# Reading a minibinder interface, one mutation at a time

The target is a DUF2249 domain-containing protein from Rhodopseudomonas.

Target sequence: MTDAAPAAERVLDVREIPPHQRHEIIPRLFDNLQPGQGMQIVVDHDPRPLRHFFEQVHGDDCQWSYLEQGPEVWRVELRRAA

Starting minibinder: NNLSPREKRRLEREMLRILRRVAERLRRNGGKETYDPEILRELRKYFSDIEIKIIFAFLKALVGEVSDEEEIDRALKEFAKDWV

Co-folded model of the target and the binder:
């Protein structure tokens, strides 16, 4: 018996969250994704430190896609590879 | 929005100061692991374990791929700006 109904893709708006907390939360949430699942983050700038982190630590296991590229709202989808 | 523009600039400058110290030590140590207890002790005053991992992933890649001091410093400035 599978446990998964299709879950809506989680959207996390971190614009009101200090950098320290978003750096904690986002990697943790990504680690909890099942293969093929994605999440979105909404921020107020290009989150290049996190992008670099995911590229270095997760490589091809993390698919990073810009859904919105500013100037005021940035939206990124992080998808765990299937 | 929890940070004013003035607070963001202050944190950016502090971040850049820290990054410069760590990058310099990595260069002197030939790009080896940053298990220097003094560096780790300083970083732990400001950053969590996961944040330290983010910073070291960046710095190790930067110092290992780039030897030009001006290019390194430009990359540190951009990282600090984006961190805040």
């Amino acid at each position: 018996m599978t446990d998964a109904a299709p879950a809506a893709e989680r959207v996390l708006d971190v614009r009101e969250i200090p950098p320290h907390q978003r750096h904690e939360i986002i990697p943790r949430l990504f680690d909890n994704l099942q293969p093929g699942q994605g999440m979105q983050i909404v921020v107020d700038h290009d989150p290049r430190p996190l992008r670099h982190f995911f590229e270095q630590v997760h490589g091809d296991d993390c698919q990073w896609s810009y859904l919105e590229q500013g100037p005021e709202v940035w939206r990124v989808e992080l998808r765990r590879a299937a | 929005n929890n940070l004013s523009p003035r607070e963001k600039r202050r944190l950016e400058r502090e971040m850049l100061r820290i990054l410069r110290r760590v990058a310099e030590r990595l260069r002197r140590n030939g790009g080896k692991e940053t298990y220097d207890p003094e560096i780790l002790r300083e970083l732990r005053k400001y950053f969590s374990d996961i944040e330290i991992k983010i910073i070291f992933a960046f710095l190790k890649a930067l110092v290992g791929e780039v030897s030009d001091e001006e290019e390194i410093d430009r990359a540190l400035k951009e990282f600090a700006k984006d961190w805040v």

Every structure and effect on binding here is a computed prediction, plausible perhaps, but never measured.

## The middle of helix 3

Problem: The binder's E51 rests against the target's H20 and H23 and hydrogen-bonds to them. What does E51A do?

Solution: It underperforms the starting design in silico. No reliable binding pose emerges, probably because alanine has neither the reach nor the carboxylate to engage the histidines.

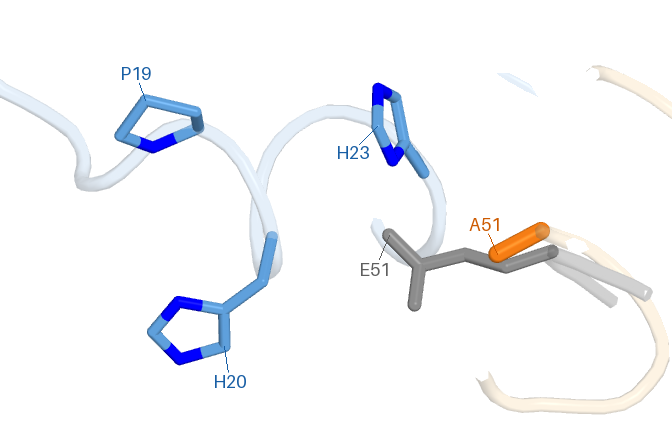
E51A beside target P19, H20 and H23, with the old side chain in gray, the new one in orange and target residues in blue. Here and below, any dashes link polar atoms that lie close in one sampled model; a bond that most other predictions lack is treated as absent in the text.

Problem: Binder I54 sits among the target's H23, P49 and F53. How does I54V fare?

Solution: This variant also underperforms the start in silico, and its placement is uncertain. Valine is a carbon shorter and may leave this largely nonpolar patch underfilled.

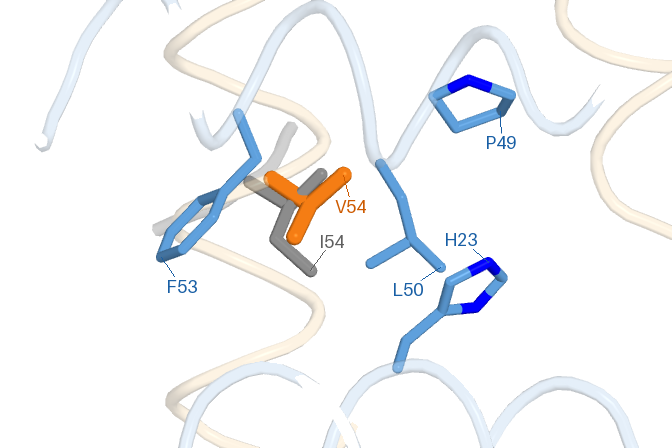
I54V with target H23, P49, L50 and F53.

## Helix 4 and the target's H45 and P49

Problem: On binder helix 4, F79 leans on target P49. What happens with F79M?

Solution: The variant outperforms the start in silico by a wide margin and becomes the running best, so M79 is carried forward. Methionine still touches P49, but its surroundings shift. Binder F58 now meets target R48 and P49, and binder A57 reaches target F53. Meanwhile, binder I50 leaves target P27, and binder D82 loses its backbone hydrogen bond to target H45 and its salt bridge with target R48. A flexible chain in place of a rigid ring may let helix 3 settle more snugly.

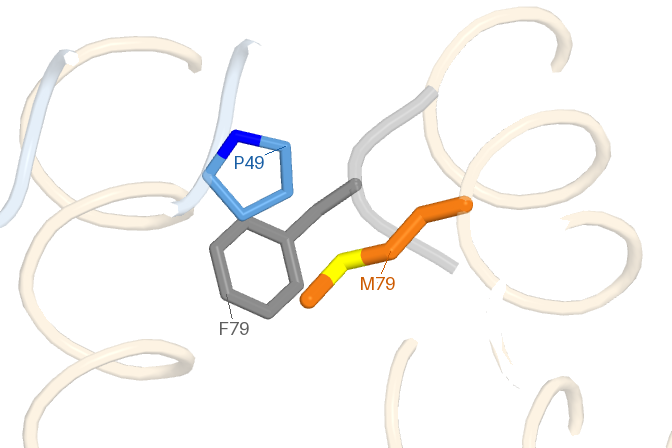
F79M next to target P49.

Problem: Binder D82 now simply lies against target H45. How does D82N compare?

Solution: In silico, it heavily underperforms the running best, with no dependable pose. Asparagine is nearly the same size as aspartate, which suggests that the negative charge matters even without a modelled salt bridge.

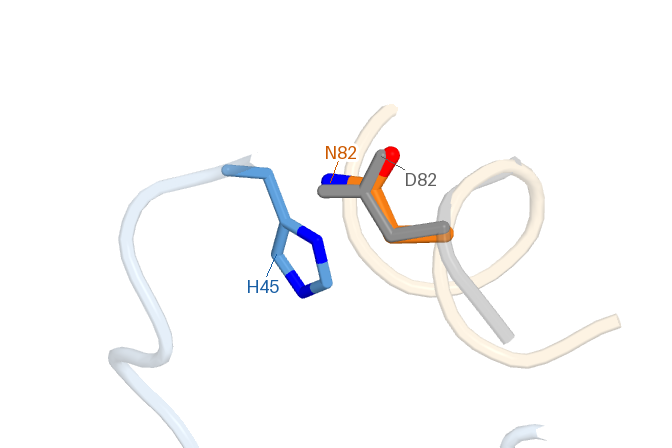
D82N laid onto the earlier design's pose, beside target H45.

## Helix 3 along the target's histidines

Problem: Binder F58 covers target R48, P49 and H52. What comes of F58W?

Solution: Tryptophan underperforms the running best in silico. It touches the same residues, so the contacts alone do not explain the result.

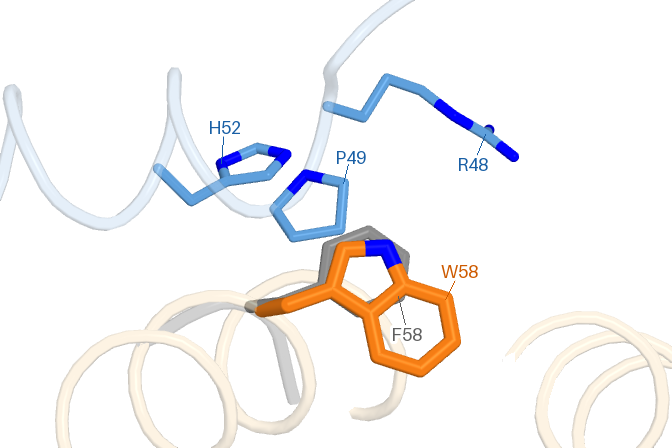
F58W with target R48, P49 and H52.

Problem: A turn further along, binder A61 touches target H52. What is the effect of A61L?

Solution: The mutation underperforms the running best by a long way in silico. Leucine keeps the H52 contact and adds no new partner, so its bulk may crowd a spot where a methyl group is enough.

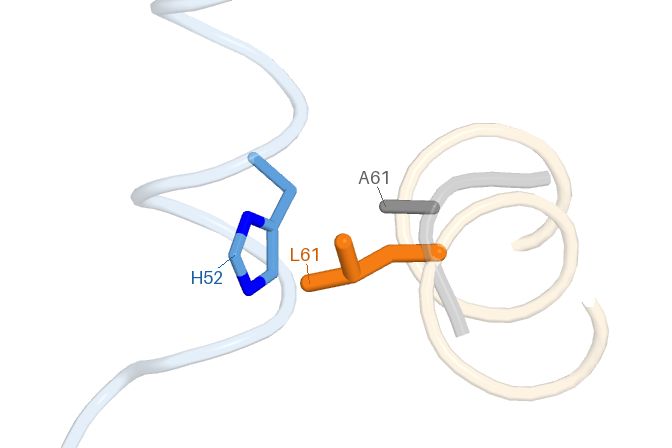
A61L beside target H52.

Problem: Binder I54 still contacts target H23, P49 and F53. Where does I54F rank?

Solution: It greatly underperforms the running best in silico, and the binder cannot be placed with confidence. A rigid aromatic ring may be the wrong shape for the space between these target rings.

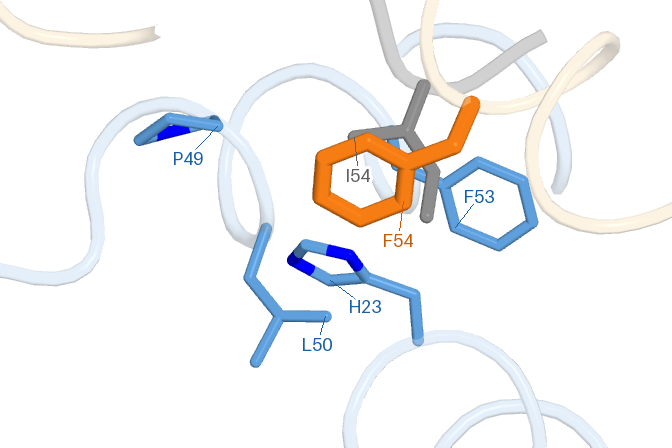
I54F among target H23, P49, L50 and F53.

Problem: And I54W, replacing the same isoleucine against target H23, P49 and F53?

Solution: Again the variant falls far below the running best in silico. No trustworthy pose results, consistent with a site that has little room for broad, flat side chains.

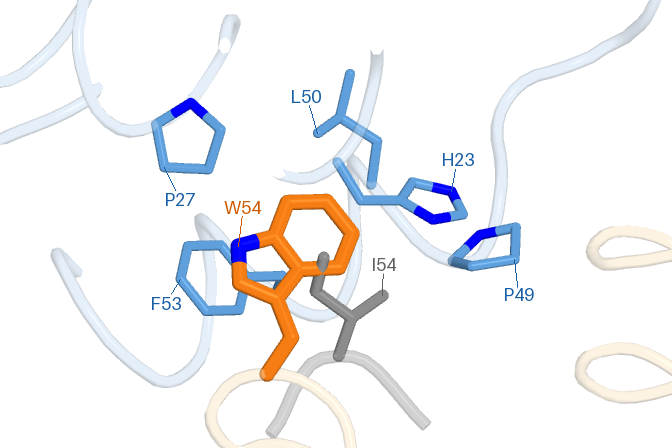
I54W with target H23, P27, P49, L50 and F53.

Problem: Binder E51 hydrogen-bonds to target H20 and H23. What if E51Q swaps its acid for an amide?

Solution: Glutamine sharply underperforms the running best in silico. It bonds to the backbone of target H20 and touches target H23 and E24, but the hydrogen bond to H23 is gone. Elsewhere, binder I50 regains target P27, and binder A57 adds a backbone hydrogen bond to target Q56. These gains apparently cannot replace a carboxylate paired with the histidines.

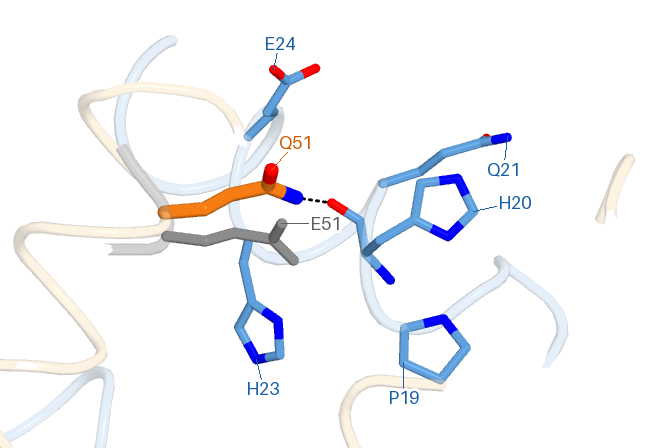
E51Q with target P19, H20, Q21, H23 and E24.

## The rim at the target's H45 and Q56

Problem: Binder D82 rests on target H45. How does D82Y do?

Solution: It underperforms the running best in silico. Tyrosine still lies against H45, but the ring may not make up for the lost charge.

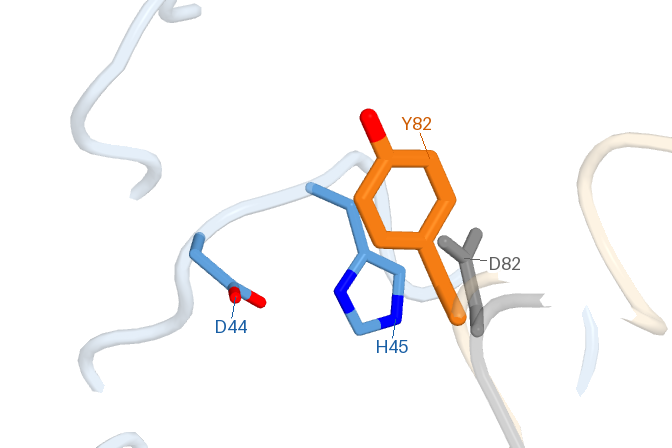
D82Y beside target D44 and H45.

Problem: Binder A57 is tucked against target H52, F53 and Q56. What does A57Y bring?

Solution: Compared with the running best, this variant underperforms in silico. Tyrosine keeps F53 and Q56 and reaches the target's V57, but gives up H52. Alanine's small size probably allows a closer fit between the helices.

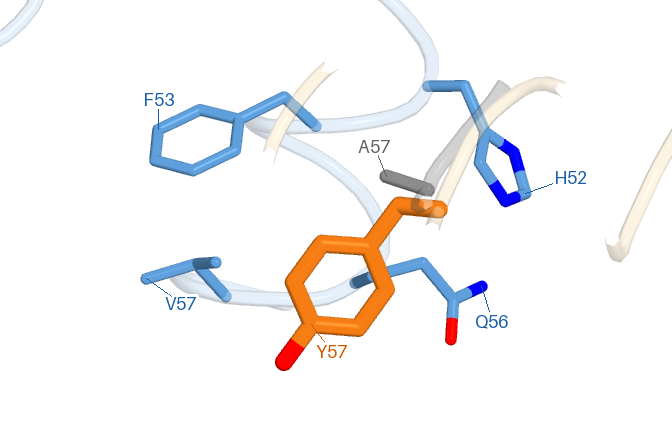
A57Y with target H52, F53, Q56 and V57.

Problem: Back at the binder aspartate that touches target H45, what about D82F?

Solution: Phenylalanine underperforms the running best severely in silico, leaving the pose unresolved. It removes the charge and lacks even tyrosine's hydroxyl, which may be costly in these polar surroundings.

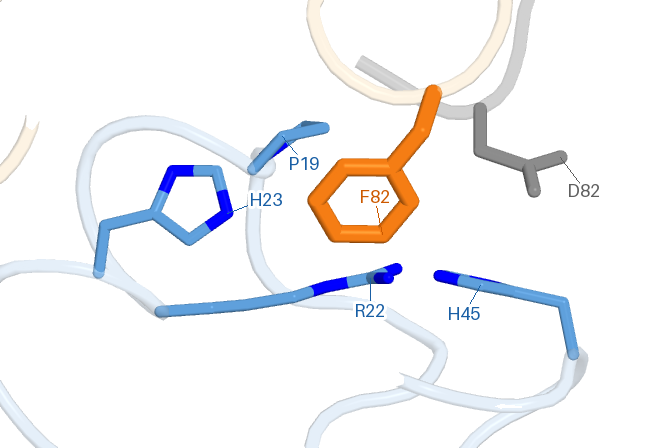
D82F laid onto the earlier design's pose, with target P19, R22, H23 and H45.

## The central patch and its polar neighbours

Problem: Binder I54 nestles against target H23, P49 and F53. How does I54M turn out?

Solution: Methionine outperforms the running best in silico, and M54 joins M79 in all later variants. It keeps isoleucine's partners and also reaches target L50. Nearby, binder I50 picks up target P27, while binder A57 loses target F53. A long, unbranched chain can probably thread into space that valine cannot reach and aromatic rings cannot fit.

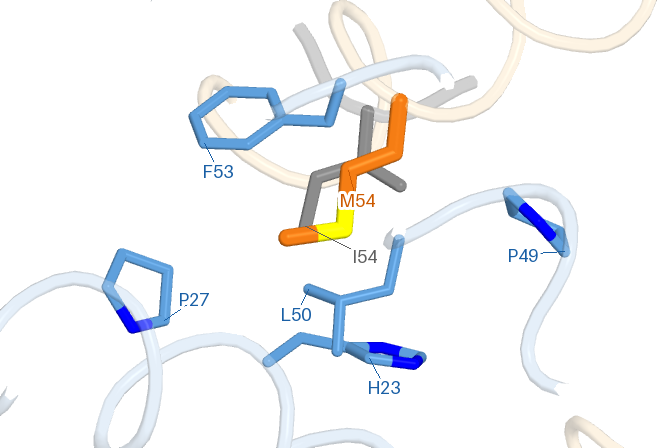
I54M among target H23, P27, P49, L50 and F53.

Problem: With M54 in place, binder D82 still touches target H45. What does D82Y do in this setting?

Solution: It underperforms the new running best in silico. The H45 contact survives as before, again hinting that the aspartate contributes more than packing.

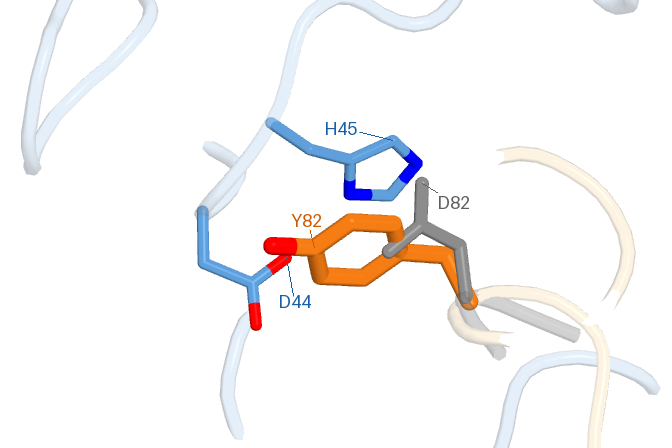
D82Y with target D44 and H45.

Problem: Binder E51 retains its hydrogen bonds to target H20 and H23. How does E51N compare?

Solution: In silico, asparagine underperforms the running best by a large margin, and no convincing pose appears. Being both shorter and neutral, it is probably ill suited to holding the histidines.

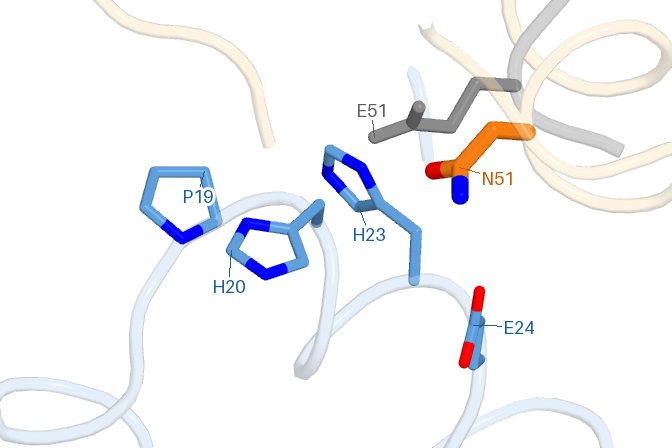
E51N beside target P19, H20, H23 and E24.

## The flanks of helix 3

Problem: Binder I50 lies against target P27 and F53. What follows from I50R?

Solution: The variant strongly underperforms the running best in silico. Arginine keeps those contacts and forms a salt bridge with target E24, but it also brings its positive charge near target R28. That repulsion, along with the cost of putting a charge on a nonpolar surface, may outweigh the salt bridge.

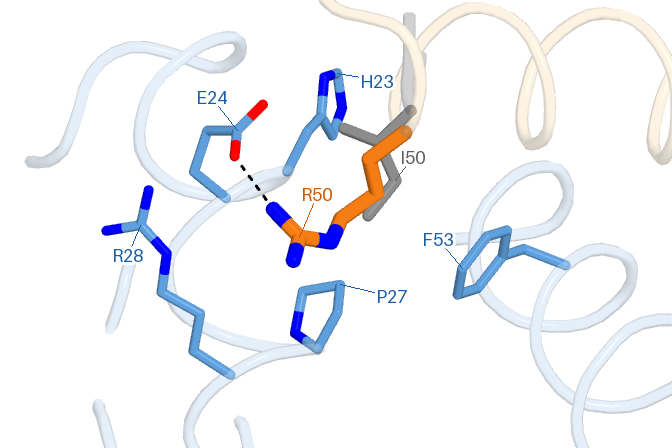
I50R with target H23, E24, P27, R28 and F53.

Problem: The ring of binder F58 spans target R48, P49 and H52. What happens with F58K?

Solution: Lysine markedly underperforms in silico, landing far behind the running best. The binder's position becomes uncertain, plausibly because a flat packing surface is lost and a positive charge arrives near target R48.

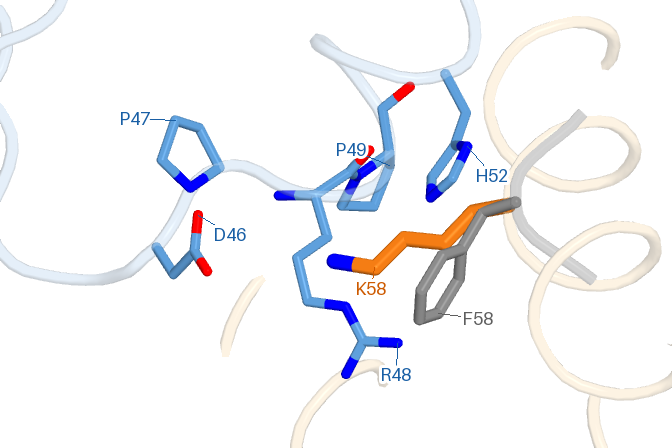
F58K laid onto the earlier design's pose, with target D46, P47, R48, P49 and H52.

## Helix 1

Problem: Binder M15 only grazes target H20. What is the effect of M15Q?

Solution: The variant roughly ties the running best in silico, and M15 stays. Glutamine likewise just brushes H20, suggesting that this position contributes little to the interface.

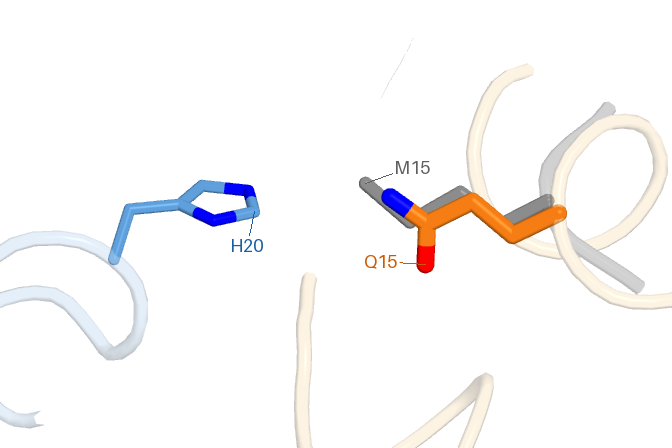
M15Q beside target H20.

## What this target wants from a binder

The best design overall is I54M/F79M. It far outperforms the start in silico, and its interface is predicted with confidence.

Final sequence: NNLSPREKRRLEREMLRILRRVAERLRRNGGKETYDPEILRELRKYFSDIEIKMIFAFLKALVGEVSDEEEIDRALKEMAKDWV

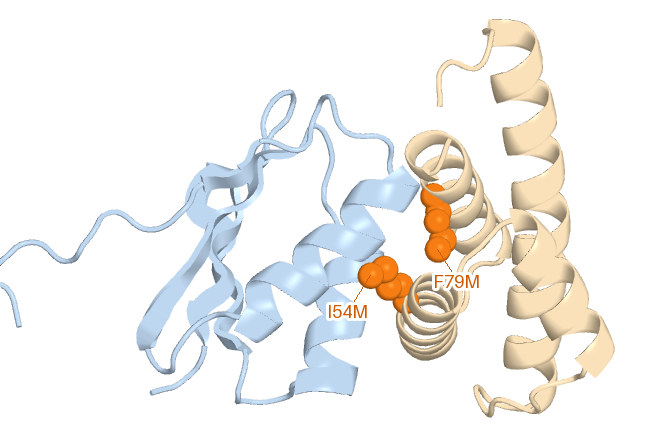
The whole final complex, with the target in pale blue, the binder in pale orange and the side chains changed by I54M/F79M as orange spheres.

The predictions favor a nonpolar core, built from binder helices 3 and 4, over the target's H23, P49, L50 and F53. Flexible methionine is the preferred side chain among those tried at binder positions 54 and 79. Around them, the favored binder keeps a hydrophobic I50 on target P27 and F53, the phenyl ring of F58 across target R48, P49 and H52, and small alanines at 57 and 61 beside target H52. Binder W83 also covers target H23 and P49, though no variant tests it.

At the polar edges, the predictions favor acids on the binder: glutamate at 51 to hydrogen-bond with target H20 and H23, and aspartate at 82 beside target H45.

For predicted binding, the changes to avoid are neutralizing either acid, putting valine or an aromatic ring at binder position 54, adding bulk at 57, 58 or 61, and placing a positive charge at 50 or 58, close to the target's arginines.